User: The target is the Gag protein from Rotaria.

Target sequence: MLTRQGAAQLIASEFTRLSNIDIDYPDQQTPKYSGKPDQNADEWLNDLIATCRMADITEAQALKLVPVFLEGHAKQWYSDNKETFETWNVFKTEFIRTYSSPTTSHT

Starting minibinder: PSLLEKQLAFAARKKQLMRAAKSSSPSERVRQLRSFRAYYREIVSSISPSDPRALRFMNRFFLANYLLAILEILELVEEEEEEEEEQ

In silico complex, binder last:
Amino acid sequence: MLTRQGAAQLIASEFTRLSNIDIDYPDQQTPKYSGKPDQNADEWLNDLIATCRMADITEAQALKLVPVFLEGHAKQWYSDNKETFETWNVFKTEFIRTYSSPTTSHT
Amino acid sequence: PSLLEKQLAFAARKKQLMRAAKSSSPSERVRQLRSFRAYYREIVSSISPSDPRALRFMNRFFLANYLLAILEILELVEEEEEEEEEQ
């Protein structure tokens, strides 16, 4: 029988493992955002929003999941600033400001 | 079964998991998550690697729902831990 602390640690370990490693199965289409100029930040963000809506995930939960879908400098940027992301809208605004080209914001 | 049927079944199983977990002991929640992980792996393994749409959804839809289930159950455990510390 597991204690509360033992169960919490096992469950948190599962989340940490998945959030810190790539997918355990073949996935040639994992679209993690790295912050490189050749990735369209607006398109990546809209794809994530659409995925969360299909999955019936709230904006608050989506905010907690974001680092799973980031890599490279974008993941470090998220980690450095996560304390300022009180809402999805704050995150979205700062993300677009940091990574979006002016042309994707104004169509 | 179609990808849409797999998506609907997975979402329903996740709802069932979350409802059951609310009234479950910590040991039972771990077992429930392990069972759901096995189901996740079963679904993922059943999707053809040559289907680009299925690969895209496999990585985003199923993984996002699996991670959310873990997160929400962890929050239940942490909330109960906080309540006991206040006693």
């Amino acid at each position: 029988m597991l204690t509360r602390q033992g169960a919490a640690q096992l469950i948190a370990s599962e989340f940490t493992r998945l959030s810190n490693i790539d997918i355990d199965y073949p996935d040639q289409q994992t679209p993690k955002y790295s912050g490189k100029p050749d990735q369209n930040a607006d398109e990546w963000l809209n794809d994530l929003i659409a995925t969360c809506r299909m999955a019936d995930i709230t904006e608050a939960q989506a905010l907690k999941l974001v680092p799973v879908f980031l890599e490279g400098h974008a993941k470090q940027w998220y980690s450095d600033n996560k304390e300022t992301f009180e809402t999805w809208n704050v995150f979205k605004t700062e993300f677009i400001r940091t990574y979006s080209s002016p042309t994707t914001s104004h169509t | 079964p179609s990808l849409l049927e797999k998506q609907l079944a997975f979402a329903a199983r996740k709802k069932q998991l979350m409802r059951a977990a609310k009234s479950s002991s910590p040991s039972e929640r771990v077992r429930q998550l392990r069972s759901f992980r096995a189901y996740y792996r079963e679904i993922v393994s059943s999707i053809s690697p040559s289907d680009p749409r299925a690969l895209r959804f496999m990585n985003r839809f199923f993984l996002a729902n699996y991670l959310l289930a873990i997160l929400e159950i962890l929050e239940l455990v942490e909330e109960e831990e906080e309540e006991e510390e206040e006693q």

All structures and binding outcomes here are computed predictions, not measurements.

Does changing the binder's lysine 14 to arginine and proline 26 to alanine undermine the starting design?

Reply: No, it is predicted to build on it, and this variant becomes the incumbent. Lys14 has no steady partner, whereas Arg14 hydrogen-bonds to the backbone of target Ala55. Ala26 rests against target Arg4, as proline did. The new bond may help, but neither substitution is tested alone.

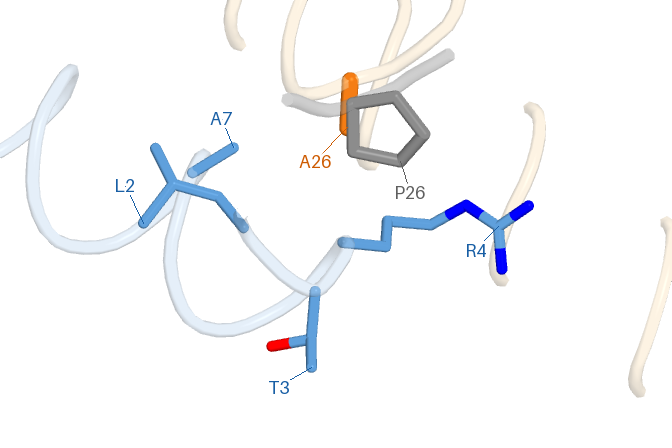
Proline 26 to alanine near target Leu2, Arg4 and Ala7, with the old side chain gray, the new orange and target residues blue. Here and below, any dashes link polar atoms that lie close in one sampled model; the discussion ignores those that don't recur across predictions.

User: Does binding rise after alanine 26 to proline and arginine 29 to glutamine?

Reply: No, predicted binding falls sharply, so the incumbent stays. No reliable binding arrangement emerges. Binder Arg29 has no steady target contact, and the starting design accommodates Pro26 against target Arg4, so the contacts leave this unexplained.

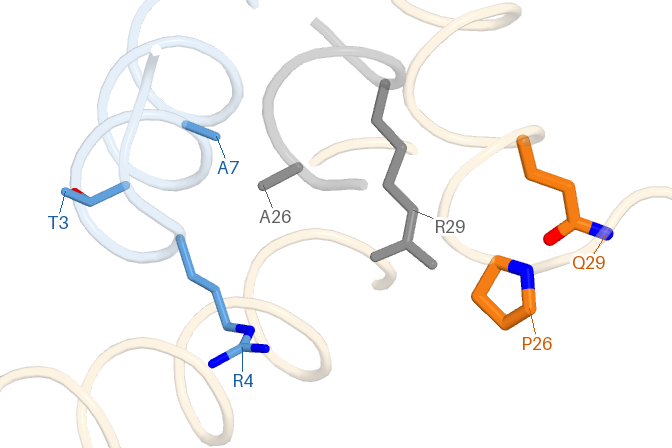
Alanine 26 to proline and arginine 29 to glutamine, overlaid on the earlier pose near target Arg4 and Ala7.

User: Do valine 44 to leucine, arginine 56 to valine, asparagine 59 to histidine and glutamate 80 to arginine make a better or worse binder?

Reply: A far worse one in the prediction, with no dependable placement, so none is kept. In the incumbent, Arg56 lies against target Pro31, while the other three make little or no contact. Shortening Arg56 might matter, though its effect is not isolated.

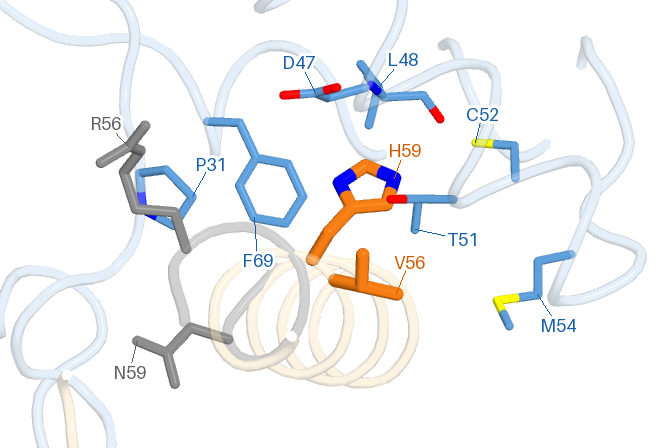
Asparagine 59 to histidine and arginine 56 to valine, overlaid on the earlier pose near target Pro31, Asp47 and Thr51.

User: What consequence do serine 27 to glutamate, leucine 68 to glutamine, leucine 71 to aspartate and glutamate 72 to aspartate have?

Reply: Predicted binding becomes much weaker, and the variant, lacking a credible pose, is dropped. The incumbent's Leu68 meets target Ile57 and Gln61, and its Leu71 meets target Phe15 and Lys64. Polar replacements probably spoil that packing. Hydrogen bonds from binder Ser27 and Glu72 to target Leu2 and Gln61 are also at risk.

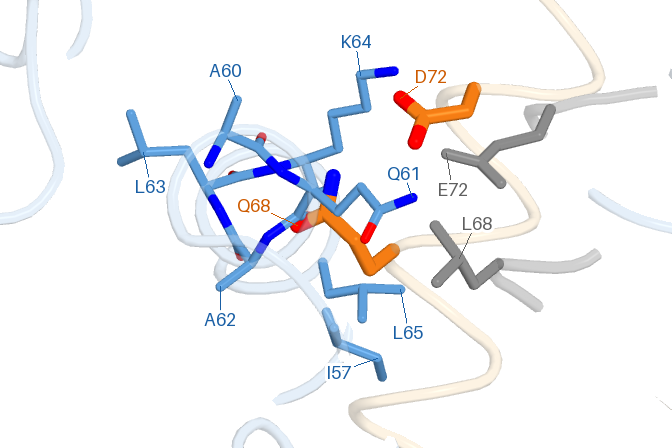
Glutamate 72 to aspartate and leucine 68 to glutamine, overlaid on the earlier pose near target Ile57, Gln61 and Lys64.

User: With lysine 15 to glutamate, tyrosine 40 to phenylalanine, leucine 63 to isoleucine and glutamate 80 to glutamine, should we expect improvement?

Reply: No, expect a steep decline, with no trustworthy pose. The incumbent stands. Its Lys15 forms a salt bridge with target Asp56, so glutamate could turn attraction into repulsion. The other three positions only graze the target, but may contribute.

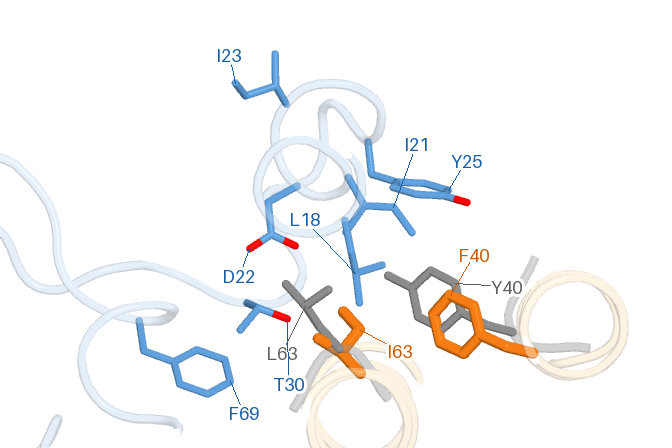
Leucine 63 to isoleucine and tyrosine 40 to phenylalanine near target Tyr25, Thr30 and Phe69.

User: Do alanine 11 to isoleucine, arginine 41 to aspartate, leucine 55 to glutamine and alanine 64 to valine undermine the incumbent?

Reply: No, they improve predicted binding, and all four carry forward. Val64 keeps alanine's contact with target Phe69 and adds target Thr51 and Ile57, suggesting a better-filled hydrophobic patch. Replacing Arg41 removes a positive charge near target Arg17, plausibly easing repulsion. Binder Ile11 retains the contact with target Ala55, and binder Gln55 only brushes target Gln28. The credit belongs to the set.

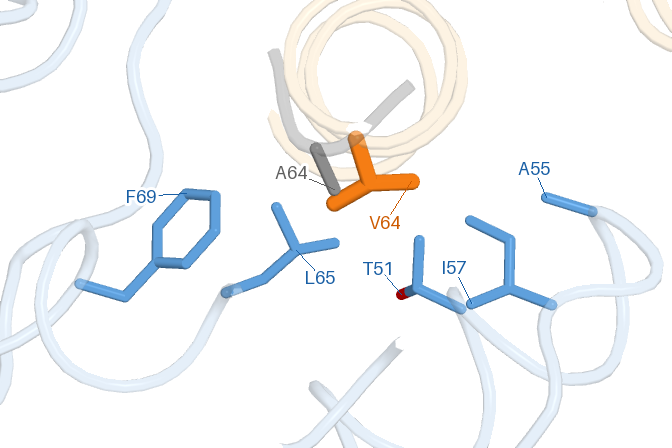
Alanine 64 to valine among target Thr51, Ile57 and Phe69.

User: Determine whether binding rises after aspartate 41 to glycine and leucine 63 to methionine.

Reply: No, it is predicted to fall steeply, leaving no convincing pose, and both are discarded. Binder Leu63 sits against target Ile21, while binder Asp41 has no steady partner. Glycine may destabilize the second helix, or flexible methionine may fit less well.

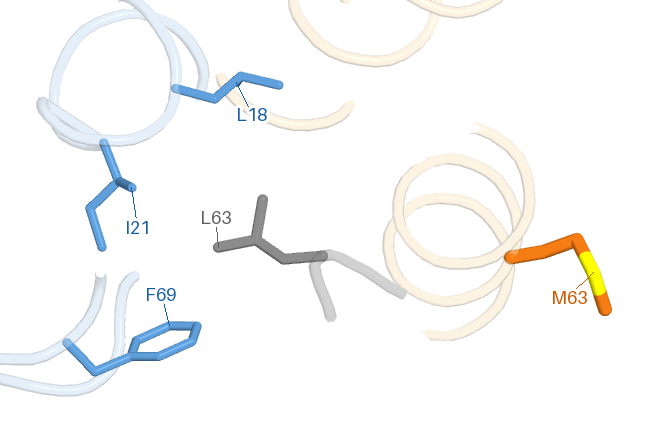
Leucine 63 to methionine, overlaid on the earlier pose near target Leu18, Ile21 and Phe69.

User: Is the binder better or worse with leucine 68 to valine and glutamate 72 to aspartate?

Reply: Neither; predicted binding stays comparable, and the incumbent remains. Val68 keeps leucine's contacts with target Ile57 and Gln61 and adds target Leu65. Asp72 preserves the hydrogen bond to Gln61 but loses the salt bridge to target Lys64. Shorter side chains of similar chemistry appear tolerable here.

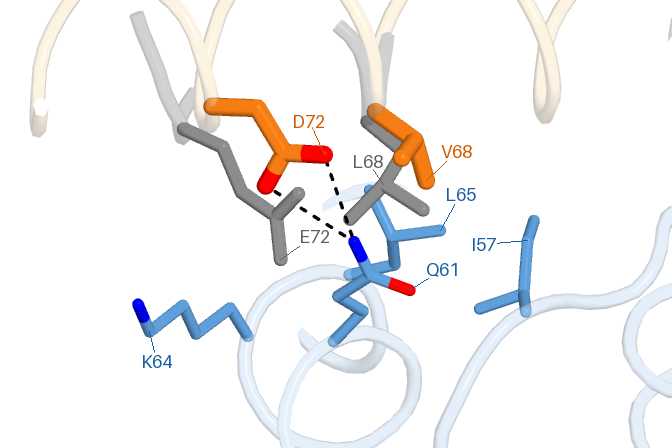
Leucine 68 to valine and glutamate 72 to aspartate beside target Ile57, Gln61, Lys64 and Leu65.

User: What do tyrosine 66 to arginine and glutamate 81 to tryptophan do to binding?

Reply: Modelled binding becomes far weaker, with no reliable placement, so neither is kept. The incumbent's Tyr66 hydrogen-bonds to target Glu14 and covers target Leu18, while its Glu81 lies against target Arg4. Arginine may replace the ring's packing poorly, and tryptophan removes a negative charge beside a positive one.

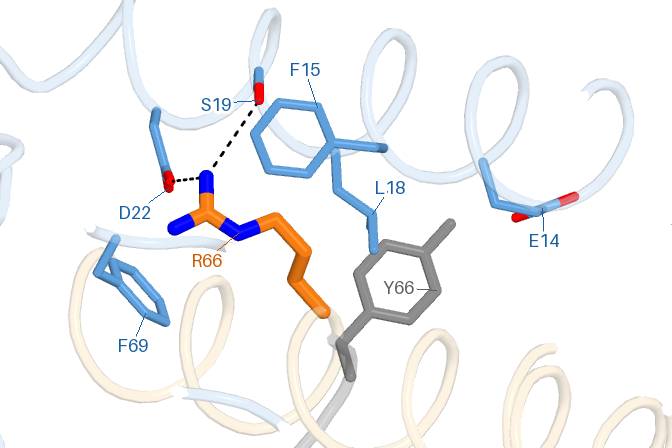
Tyrosine 66 to arginine near target Glu14, Phe15 and Leu18.

User: If we introduce arginine 37 to tyrosine and asparagine 65 to histidine, should the binder improve?

Reply: No, expect a large decline; the incumbent holds. Tyr37 gives up arginine's salt bridge to target Glu14. His65 gains a backbone hydrogen bond with target Ala55, which asparagine only skims, but binder Ile11, Lys15 and Leu63 lose packing. These losses plausibly outweigh the new bond.

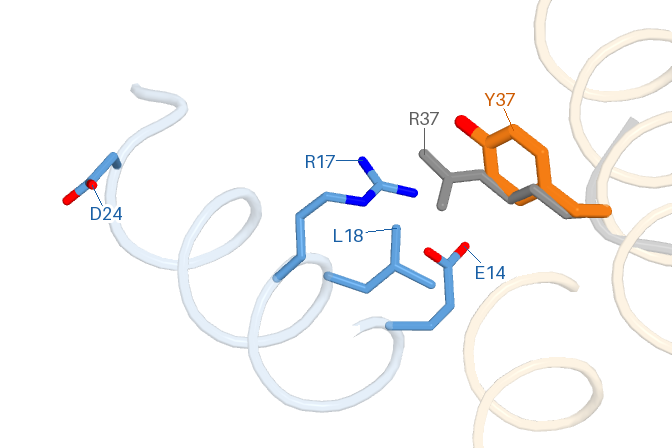
Arginine 37 to tyrosine near target Glu14, Arg17 and Leu18.

User: Do serine 27 to valine and valine 44 to leucine undermine what the incumbent does well?

Reply: Yes, severely in the prediction, and both are dropped. The variant has no dependable pose. Binder Ser27 touches target Leu2, and valine might crowd that spot. Binder Val44 has no steady contact, yet leucine there also appears in an earlier losing variant, so either substitution could be responsible.

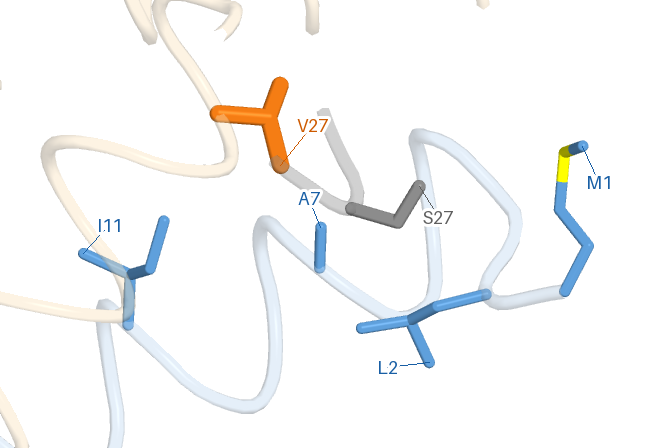
Serine 27 to valine, overlaid on the earlier pose near target Leu2, Ala7 and Ile11.

User: Does binding rise with valine 44 to tyrosine and glutamate 84 to aspartate?

Reply: No, predicted binding stays flat, and the incumbent is retained. Tyr44 reaches target Tyr25, where valine makes no steady contact, and Asp84 preserves the salt bridge to target Arg4. An added contact need not bring an overall gain.

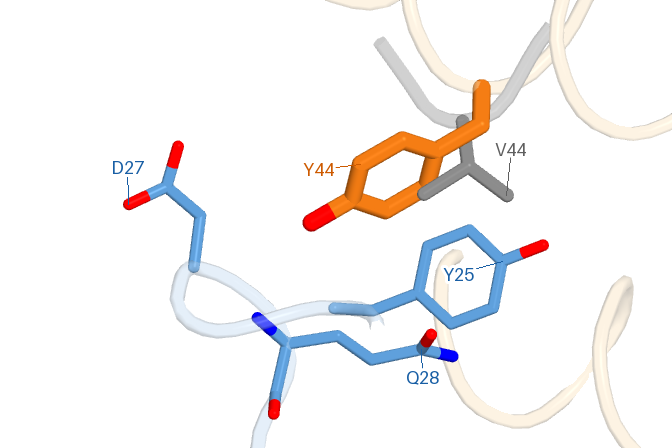
Valine 44 to tyrosine near target Tyr25, Asp27 and Gln28.

User: Assess whether isoleucine 70 to alanine and valine 77 to isoleucine make a better or worse binder.

Reply: A better binder, as predicted, and the new incumbent. Ala70 largely gives up isoleucine's contact with target Phe15, and Ile77 keeps target Arg4 but loses target Ala8. Binder Arg37 and Leu63 now reach target Leu18, while other contacts disappear, including binder Tyr66's hydrogen bond. The helices may settle differently, but the contacts do not clearly explain the gain.

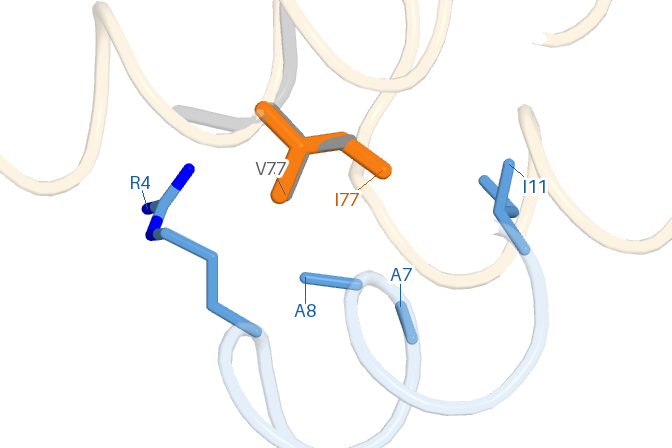
Valine 77 to isoleucine near target Arg4, Ala8 and Ile11.

User: What follows from leucine 68 to histidine and isoleucine 77 to aspartate?

Reply: Computed binding becomes much weaker, without a credible pose, so the incumbent stays. Its Leu68 nestles among target Ile57, Gln61 and Leu65, where a polar ring probably fits poorly. Asp77 could attract target Arg4, but may sacrifice isoleucine's packing there and weaken the helix.

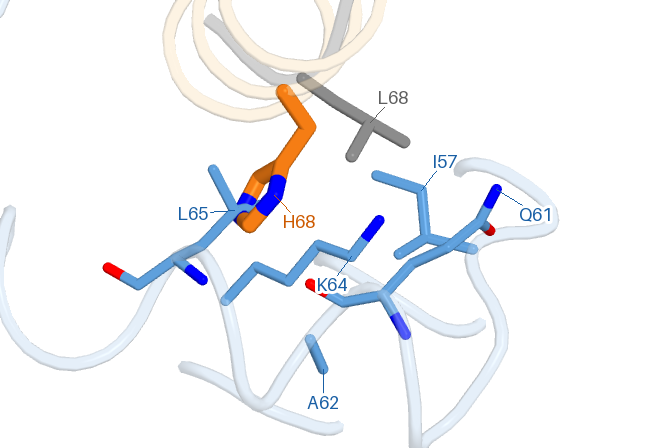
Leucine 68 to histidine, overlaid on the earlier pose near target Ile57, Gln61 and Leu65.

User: Should we expect improvement from glutamine 7 to glutamate and leucine 68 to phenylalanine?

Reply: No, expect a sharp decline; neither carries forward. Glu7 meets target Met54 more fully than glutamine does, and Phe68 retains leucine's partners. However, binder Arg14 loses its hydrogen bond to target Asp56, and binder Arg60 and Val64 lose target Thr30 and Ile57, respectively. The larger ring may push neighboring parts of the interface apart.

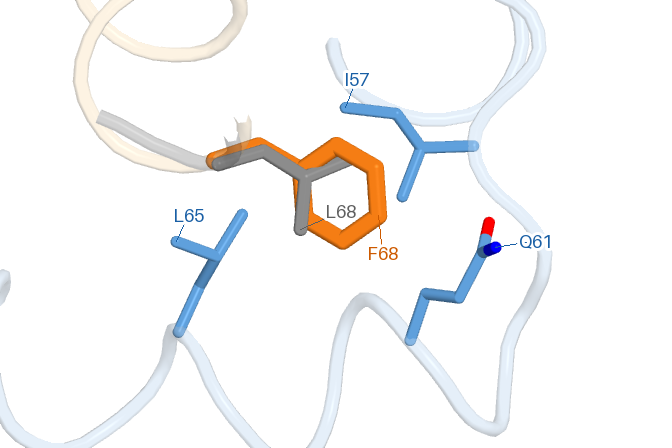
Leucine 68 to phenylalanine beside target Ile57, Gln61 and Leu65.

User: Do leucine 33 to glutamine, leucine 68 to glutamate, glutamate 72 to proline and leucine 74 to lysine undermine the incumbent?

Reply: Yes, predicted binding suffers greatly, and the variant is set aside. Gln33 and Lys74 lose the leucines' contacts with target Ile11 and Ala8. Glu68 loses target Leu65, and Pro72 loses the polar links to target Gln61 and Lys64. The binder shifts, plausibly because hydrophobic packing is removed and proline disturbs the third helix.

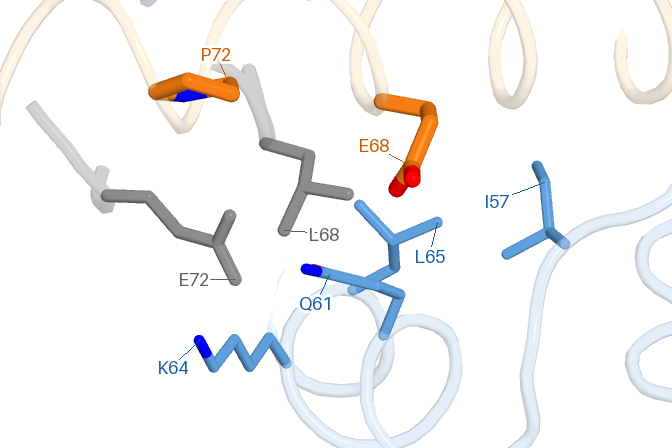
Leucine 68 to glutamate and glutamate 72 to proline near target Ile57, Gln61, Lys64 and Leu65.

User: Which design is best overall, and what does this target want?

Reply: The best is the incumbent, predicted to bind far better than the start: PSLLEKQLAFIARRKQLMRAAKSSSASERVRQLRSFRAYYDEIVSSISPSDPRAQRFMNRFFLVNYLLAALEILELIEEEEEEEEEQ

It carries the new residues Ile11, Arg14, Ala26, Asp41, Gln55, Val64, Ala70 and Ile77.

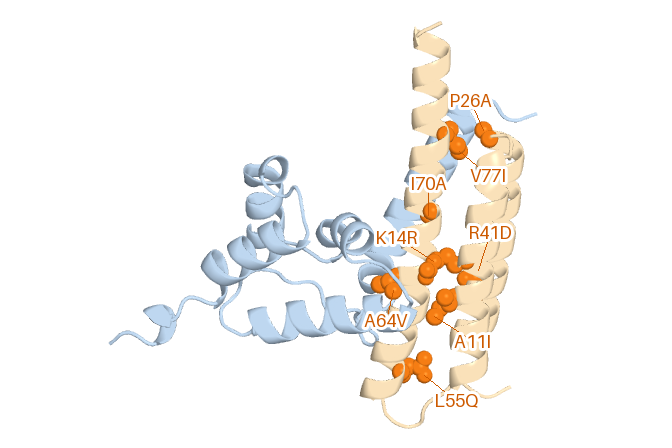
The final complex, with the target pale blue, the binder pale orange and side chains that differ from the start as orange spheres.

The predictions favor a hydrophobic face on the binder's third helix: Phe57 and Phe61 against target Met54, Val64 against target Thr51, Ile57 and Phe69, and Leu63, Tyr66, Leu67 and Leu71 across target Phe15 and Leu18. Binder position 68 appears to suit leucine or valine. On the second helix, Val30 and Leu33 cover target Ile11.

Around this core, they favor complementary polar groups: binder Arg14 and Lys15 at target Ala55 and Asp56, binder Arg37 at target Glu14, binder Glu72 and Glu75 at target Lys64, and acidic residues at binder positions 80 and 84 beside target Arg4.

They disfavor polar or aromatic residues at binder position 68, charges replacing interface leucines, loss of the positive charges at 15 and 37, and glycine or proline in mid-helix. Since every variant combines substitutions, these preferences for single positions remain inferences.